Scientist: The target is a bacterial polymerase nucleotidyl transferase domain-containing protein: MSEQDRRILDQFTALVRERFQDARIWAFGSRARGNATWESDFDICIVLGQVDQETDRWIRDIAWEVGFENERVITTVVFDFDQFENGPMSESTLVANVLQEGVAS

The starting binder is a nanobody, numbered sequentially along its chain: EVQLVESGGGVVQPGGSLRLSCAASGFAISDYDMYWYRQAAGIERELIASISYDGRIKYVKSVKGRFTISRDNSENTMYLQMNSLRAEDTGLYYCATYIGGRPSYGGSLHWGQGTLVTVSS

A model of the two together, with the target as the first chain:
Amino acid sequence: MSEQDRRILDQFTALVRERFQDARIWAFGSRARGNATWESDFDICIVLGQVDQETDRWIRDIAWEVGFENERVITTVVFDFDQFENGPMSESTLVANVLQEGVAS
Amino acid sequence: EVQLVESGGGVVQPGGSLRLSCAASGFAISDYDMYWYRQAAGIERELIASISYDGRIKYVKSVKGRFTISRDNSENTMYLQMNSLRAEDTGLYYCATYIGGRPSYGGSLHWGQGTLVTVSS
């Protein structure tokens, strides 16, 4: 992962953690693997204690604002801890890639 | 099938105006953040403007005050009104959107084919 993309991830994480101090956050996909191009999305996985419609919108709003300011399209997937550990996606390729290749913030 | 089709590009003198359109199909533009990018020859595409799903708007500094993004949800079309055009605005203009569905959040940008804007004396 590039130094610039690491700073963007840490900026995003800092804003999320102003409200959700225990948030678990990873970059994943091509930027985490280090083979991203300028065309690549900035994929971020967020795990929170509780997720509802308002929280999901709030995360989406941060991603849009931070992404625009840094010339990235930040794409987010959001779980609560139970969904991440035990939900239908817990054994998915997405979660496996996050755990295997993700860059924790 | 998701499609984005840009139109409205052309040749214009410095100081002139153009209005670009991005006609979308396969999804409702009111549900997604939408983006305008441009690409000059030999340079990477650059993000220039965005309208969020709930109607918030941002511009990069180089176009702020000159370009206006808007959308018509009933026509499923996004617009870019470009005023006070300069030579450095010459390039291929793309609209783009991220499409991700539940439970699959890890999507990618979908792009149109672009519309060419040439600003020349």
């Amino acid at each position: 992962m590039s130094e610039q993309d690491r700073r963007i991830l840490d900026q995003f994480t800092a804003l999320v953690r102003e409200r959700f101090q225990d948030a678990r956050i990873w970059a994943f996909g091509s930027r985490a693997r280090g083979n991203a191009t300028w065309e690549s999305d900035f994929d971020i996985c967020i795990v929170l204690g509780q997720v509802d419609q308002e929280t999901d919108r709030w995360i989406r709003d941060i991603a849009w604002e931070v992404g625009f300011e840094n010339e990235r399209v930040i794409t987010t997937v959001v779980f609560d801890f139970d969904q991440f550990e035990n939900g239908p996606m817990s054994e998915s390729t997405l979660v496996a890639n996050v755990l295997q290749e993700g860059v924790a913030s | 099938e998701v499609q984005l089709v840009e139109s409205g590009g052309g040749v214009v003198q410095p100081g002139g105006s153009l209005r670009l359109s991005c006609a979308a199909s396969g999804f409702a533009i009111s549900d997604y953040d939408m983006y305008w990018y441009r690409q000059a020859a030999g340079i990477e595409r650059e993000l220039i403007a965005s309208i969020s799903y709930d109607g918030r708007i941002k511009y990069v500094k180089s176009v702020k005050g000159r370009f206006t993004i808007s959308r018509d949800n009933s026509e499923n079309t996004m617009y870019l009104q470009m005023n006070s055009l300069r030579a450095e605005d010459t390039g291929l203009y793309y609209c783009a959107t991220y499409i991700g569905g539940r439970p699959s959040y890890g999507g990618s940008l979908h792009w149109g084919q672009g519309t060419l804007v040439t600003v020349s004396s």

Colleague: All structures and binding effects here are computed predictions, not measurements.

Scientist: Take Y to F at position 35 with Y to T at position 53. Is that variant a gain, a loss or neutral for binding?

Colleague: A large predicted loss. In the starting binder, Y35 in CDR1 rests against target V73, and Y53 in CDR2 against target R60. The variant has no reliable placement, and neither edit can be singled out. The starting design remains the template, meaning the best design so far.

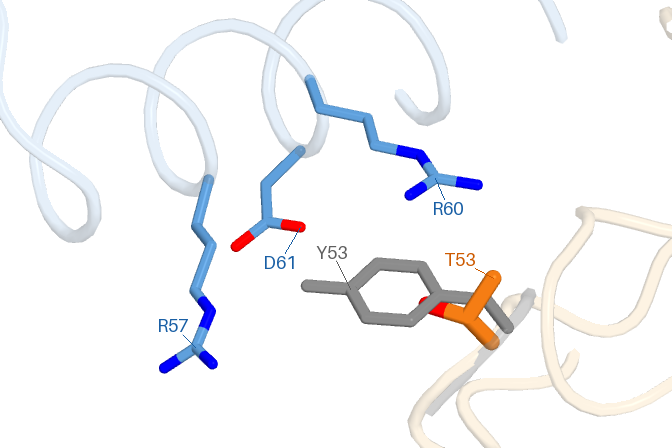
Y to T at position 53, overlaid on the earlier pose, with the old side chain gray, the new one orange and target R57, R60 and D61 blue. The close-ups each come from a single predicted structure, whose polar contacts are dashed; the text goes by what most predictions agree on, which may be fewer bonds.

Scientist: Do D to I at position 31, G to I at 107 and S to R at 108 weaken or strengthen the association?

Colleague: They weaken it greatly in the prediction. Binder D31 hydrogen-bonds through its backbone to target R60, while G107 and S108 in CDR3 graze target D41. Larger side chains may crowd that spot, but there is no dependable pose to confirm it.

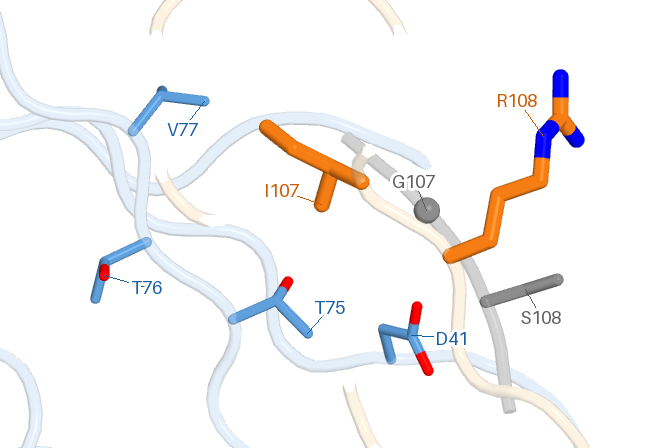
G to I at position 107 and S to R at 108, with target D41, T75, T76 and V77.

Scientist: Would S to P at position 50 with L to N at 109 bind more weakly than the template, or more strongly?

Colleague: Far more weakly, the prediction says. Binder S50 hydrogen-bonds to target W64 and nestles against W64 and F68, and binder L109 touches target V73. Proline removes a hydroxyl and constrains the backbone, while asparagine makes a greasy contact polar. Either might explain why the variant cannot be placed convincingly.

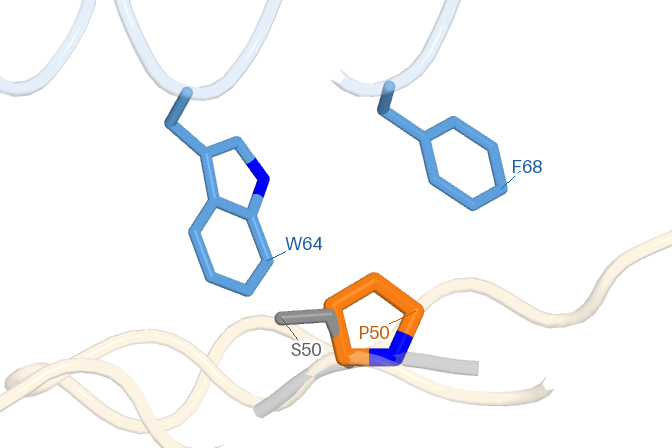
S to P at position 50, with target W64 and F68.

Scientist: Does Y to F at position 35, alone, make this a weaker binder?

Colleague: Yes, it is predicted to be much weaker. Phenylalanine keeps the ring that meets target V73, yet no trustworthy pose emerges. That suggests the tyrosine hydroxyl matters, although the contacts don't show why.

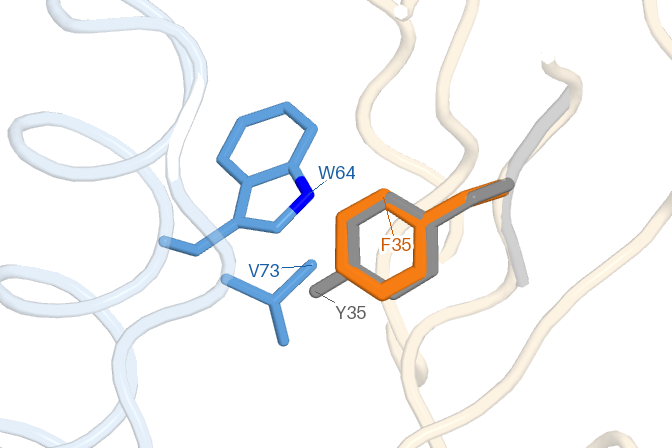
Y to F at position 35, with target W64 and V73.

Scientist: How would you label P to L at position 103: gain, loss or neutral?

Colleague: Neutral, as computed. The binder's proline lies against target M89, whereas leucine meets target F79. One hydrophobic contact seems to replace another, and the template keeps proline.

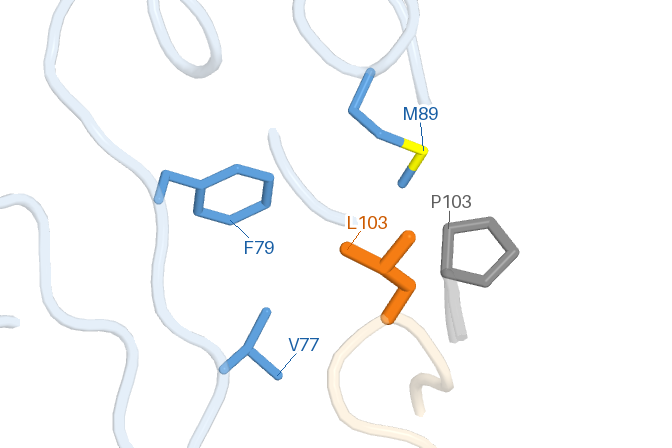
P to L at position 103, with target V77, F79 and M89.

Scientist: Is the association weakened or strengthened by Y to T at position 32, D to N at 33 and Y to S at 35?

Colleague: It is predicted to weaken sharply. In the template's CDR1, Y32 brushes target R60, D33 sits against target W64, and Y35 meets target V73. The variant's placement is uncertain. Losing the sensitive Y35 is a plausible cause, though the other edits may contribute.

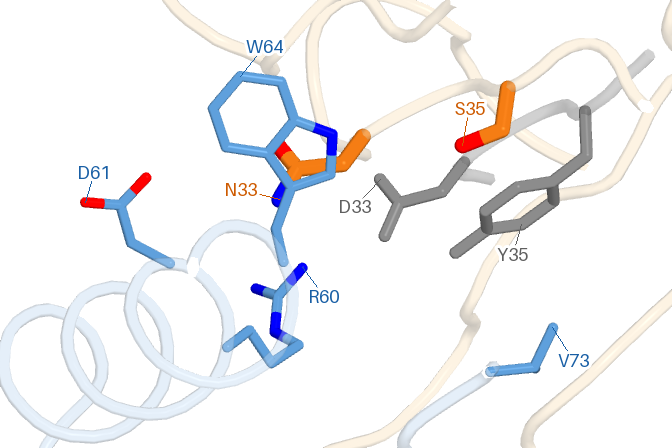
D to N at position 33 and Y to S at 35, with target R60, D61, W64 and V73.

Scientist: Would D to R at position 54 give weaker or stronger binding than the template?

Colleague: Stronger, by the prediction. Binder D54 in CDR2 puts a negative charge beside target D61, and arginine turns that repulsion into a salt bridge. This apparently outweighs its closeness to positive target R57 and the loss of binder R56's own bridge to D61. The template now carries R54.

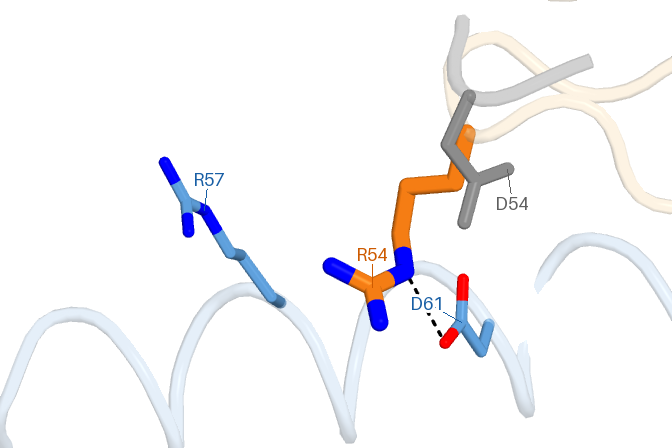
D to R at position 54, with target R57 and D61.

Scientist: Do D to E at position 33, Y to V at 35 and K to Y at 58 make it a weaker binder?

Colleague: Yes, far weaker as modelled, with no settled pose. Binder K58 lies across target W64, E65 and F68 and forms a salt bridge with target E69, which tyrosine cannot reproduce. The CDR1 residues facing target W64 and V73 change too, so the cause is unresolved.

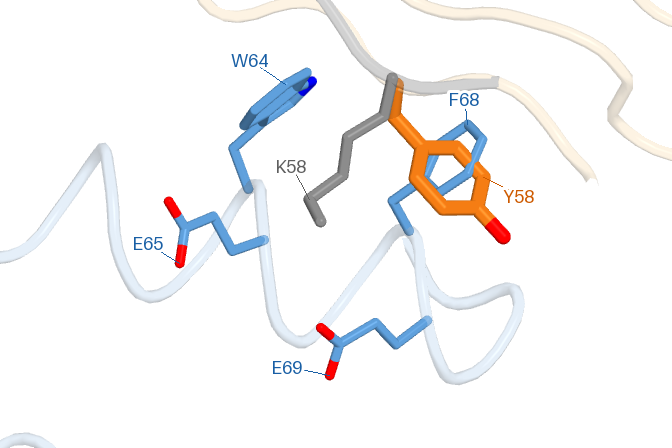
K to Y at position 58, overlaid on the earlier pose, with target W64, E65, F68 and E69.

Scientist: Is R to T at position 56 a gain, a loss or neutral?

Colleague: A predicted loss. Binder R56 leans on target W64 and E65 and pairs with the charge of E65. Threonine keeps only the W64 contact, so reach and positive charge probably both count along this acidic stretch of helix.

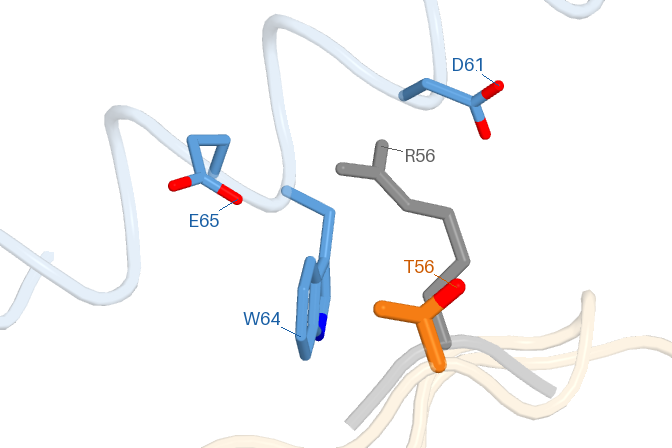
R to T at position 56, with target D61, W64 and E65.

Scientist: Do Y to I at position 53, Y to E at 59 and Y to D at 98 weaken or strengthen the association?

Colleague: They weaken the computed association greatly. In the template, Y53 contacts target R60, Y59 skims target F68, and Y98 touches and hydrogen-bonds to target D41. Aspartate at 98 could repel D41, but with three rings gone and no credible pose, that is only a guess.

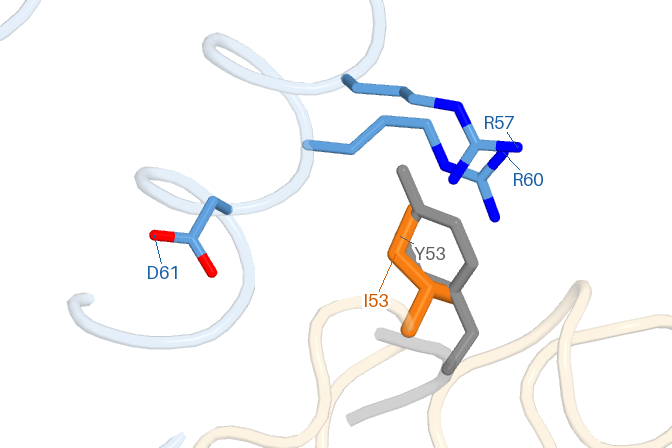
Y to I at position 53, with target R57, R60 and D61.

Scientist: Would Y to F at position 35, R to M at 102 and Y to L at 105 bind more weakly or more strongly?

Colleague: Much more weakly, as predicted. Binder R102 lies against target R60, despite their like charges, and forms a salt bridge with target D56, whereas methionine only grazes target M89. Binder Y105 rests on target L94, but leucine finds no lasting partner, and binder P103 loses target V77. Binder F35 still meets target V73, yet its earlier result keeps it under suspicion too.

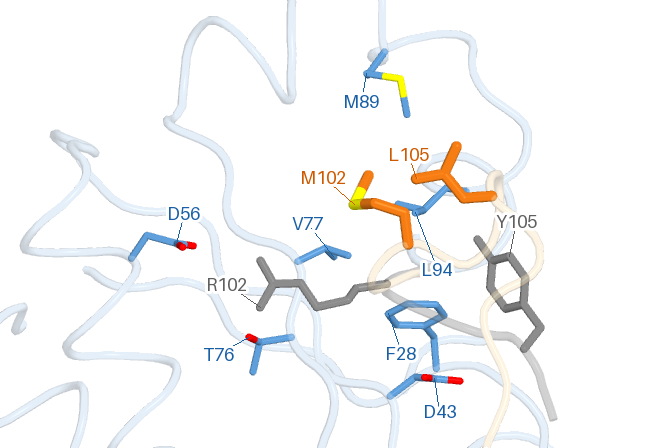
R to M at position 102 and Y to L at 105, with target residues including D56, V77, M89 and L94.

Scientist: Does S to N at position 104 make this a weaker binder?

Colleague: No, predicted binding is about unchanged. The binder's serine only skims target D41, D43 and T75, and asparagine holds no consistent contact. Target V77 trades binder P103 for Y105. The template keeps serine.

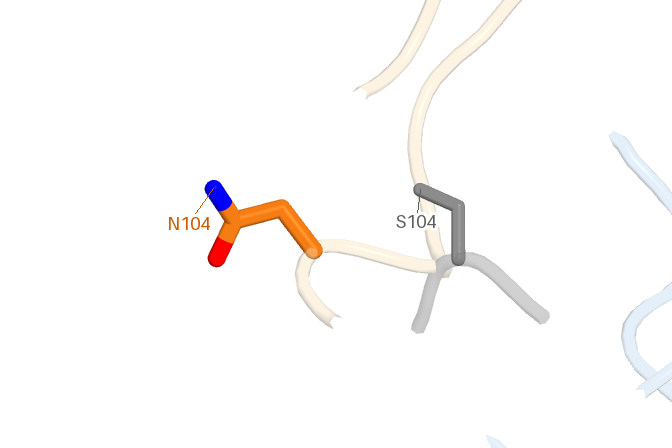
S to N at position 104, with the old binder overlaid on the new pose and no target residue near enough to draw.

Scientist: Gain, loss or neutral for R to K at position 54, R to K at 56 and R to T at 102?

Colleague: A large computed loss, with no reliable placement. These binder arginines form salt bridges with target D61, E65 and D56, respectively. Lysine keeps the charge but lacks arginine's broad hydrogen-bonding head, and threonine has neither. Which edit matters most is unclear.

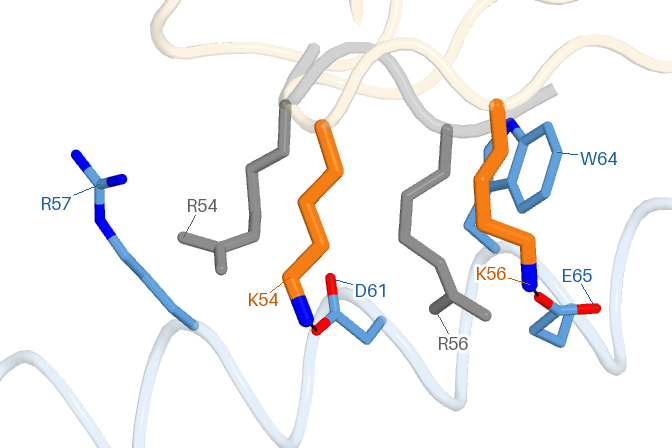
R to K at positions 54 and 56, with target R57, D61, W64 and E65.

Scientist: Do G to Y at position 100, S to N at 104 and L to Q at 109 weaken or strengthen the association?

Colleague: They strengthen it in the prediction, and the pose shifts. Binder G100 has no stable partner, but tyrosine reaches target R60 and T76. Binder N104 now hydrogen-bonds to target D56 and T76 and pairs backbone to backbone with target V78. Binder Q109 gives up target V73 and just brushes D41.

Elsewhere, binder Y53 moves from target R60 to hydrogen-bond with D61, and binder R54 settles against D61. Binder K58 loses its bridge to target E69, and binder Y98 stops resting on target D41. Since N104 alone is neutral, its new bonds probably depend on the accompanying edits. All three enter the template.

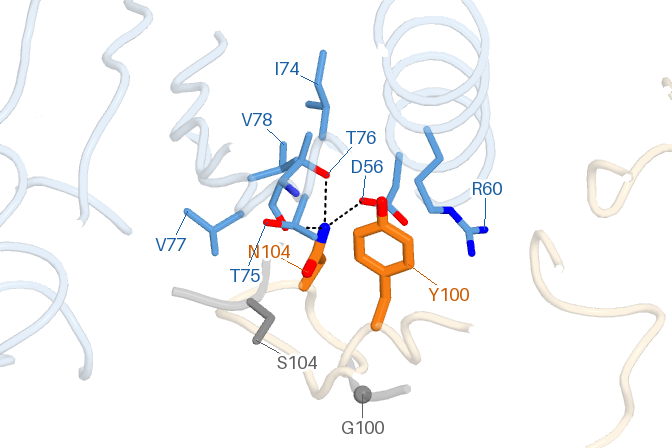
S to N at position 104 and G to Y at 100, with the old binder overlaid on the new pose beside target D56, R60 and I74 through V78.

Scientist: Would Y to D at position 32 with I to T at 57 bind more weakly than that template, or more strongly?

Colleague: More strongly, as modelled. Binder Y32 has no regular contact, while aspartate lightly touches target R60, whose charge may suit it. Binder position 57 grazes target W64 before and after. Binder K58 gains contact with target E65, and binder Y100 with target T75, but the edited residues' own contacts explain little. Both edits carry forward.

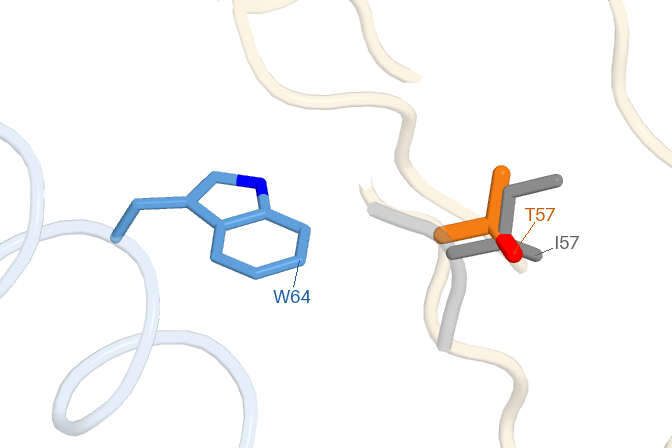
I to T at position 57, with target W64.

Scientist: Does N to Y at position 104 make it a weaker binder?

Colleague: Yes, it is expected to be far weaker. Tyrosine lies against target M89 and gives up the hydrogen bonds to target D56, T76 and V78. The newly gained contacts with target E65 and T75 also go. A compact amide apparently fits beside this strand where a bulky ring does not.

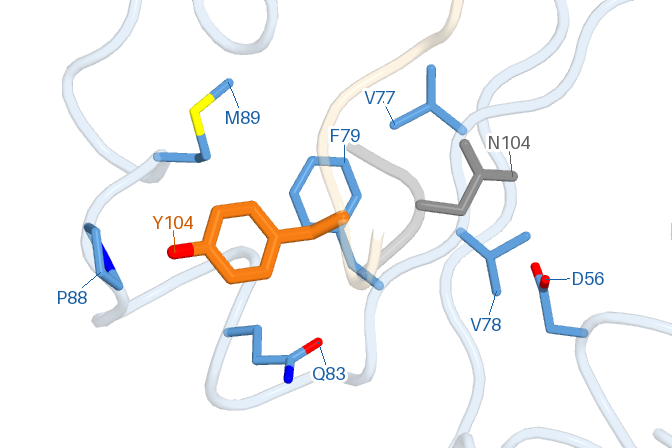
N to Y at position 104, with target residues including D56, V78 and M89.

Scientist: How would you label D to N at position 33, S to D at 52 and Y to L at 100: gain, loss or neutral?

Colleague: A predicted loss. Binder positions 33 and 52 still touch target W64, but D52 brings a negative charge near target D61. Binder L100 keeps target R60 while losing T75 and T76, and binder N104 loses its hydrogen bond to target D56. Repulsion and a looser hold on the strand may outweigh the regained contacts, including binder R56's bridge to target D61.

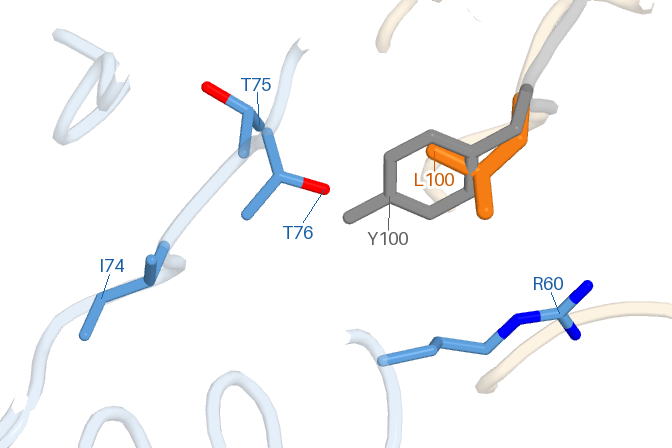
Y to L at position 100, with target R60, I74, T75 and T76.

Scientist: Which design is best overall?

Colleague: The one carrying D32, R54, T57, Y100, N104 and Q109, predicted to be far better than the start and with a confidently modelled interface: EVQLVESGGGVVQPGGSLRLSCAASGFAISDDDMYWYRQAAGIERELIASISYRGRTKYVKSVKGRFTISRDNSENTMYLQMNSLRAEDTGLYYCATYIYGRPNYGGSQHWGQGTLVTVSS

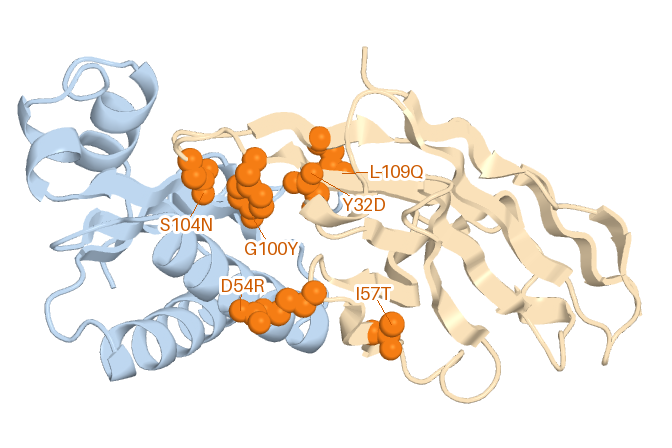
The whole final complex, with the target pale blue, the binder pale orange and side chains that differ from the start as orange spheres.

Scientist: What does this target want from a binder?

Colleague: The predictions favor covering target W64 and F68 with small binder residues at 33, 50 and 52, hydrophobic L47 and V60, and the long chain of K58. They favor arginines at binder positions 54 and 56, facing target D61 and E65, with binder Y53 also hydrogen-bonding to D61.

Along the target strand from T75 to F79, they favor binder tyrosines at 98, 100 and 105 and, in the shifted pose, a compact hydrogen-bonding asparagine at 104. Binder position 35, beside target V73, prefers tyrosine even over phenylalanine.

The predictions argue against acidic side chains near target D61, a short neutral one at binder position 56, a bulky ring at 104 and losing the hydroxyl at 35. Single edits support the choices at 35, 54, 56 and 104, while the rest are inferred from contacts and combined edits.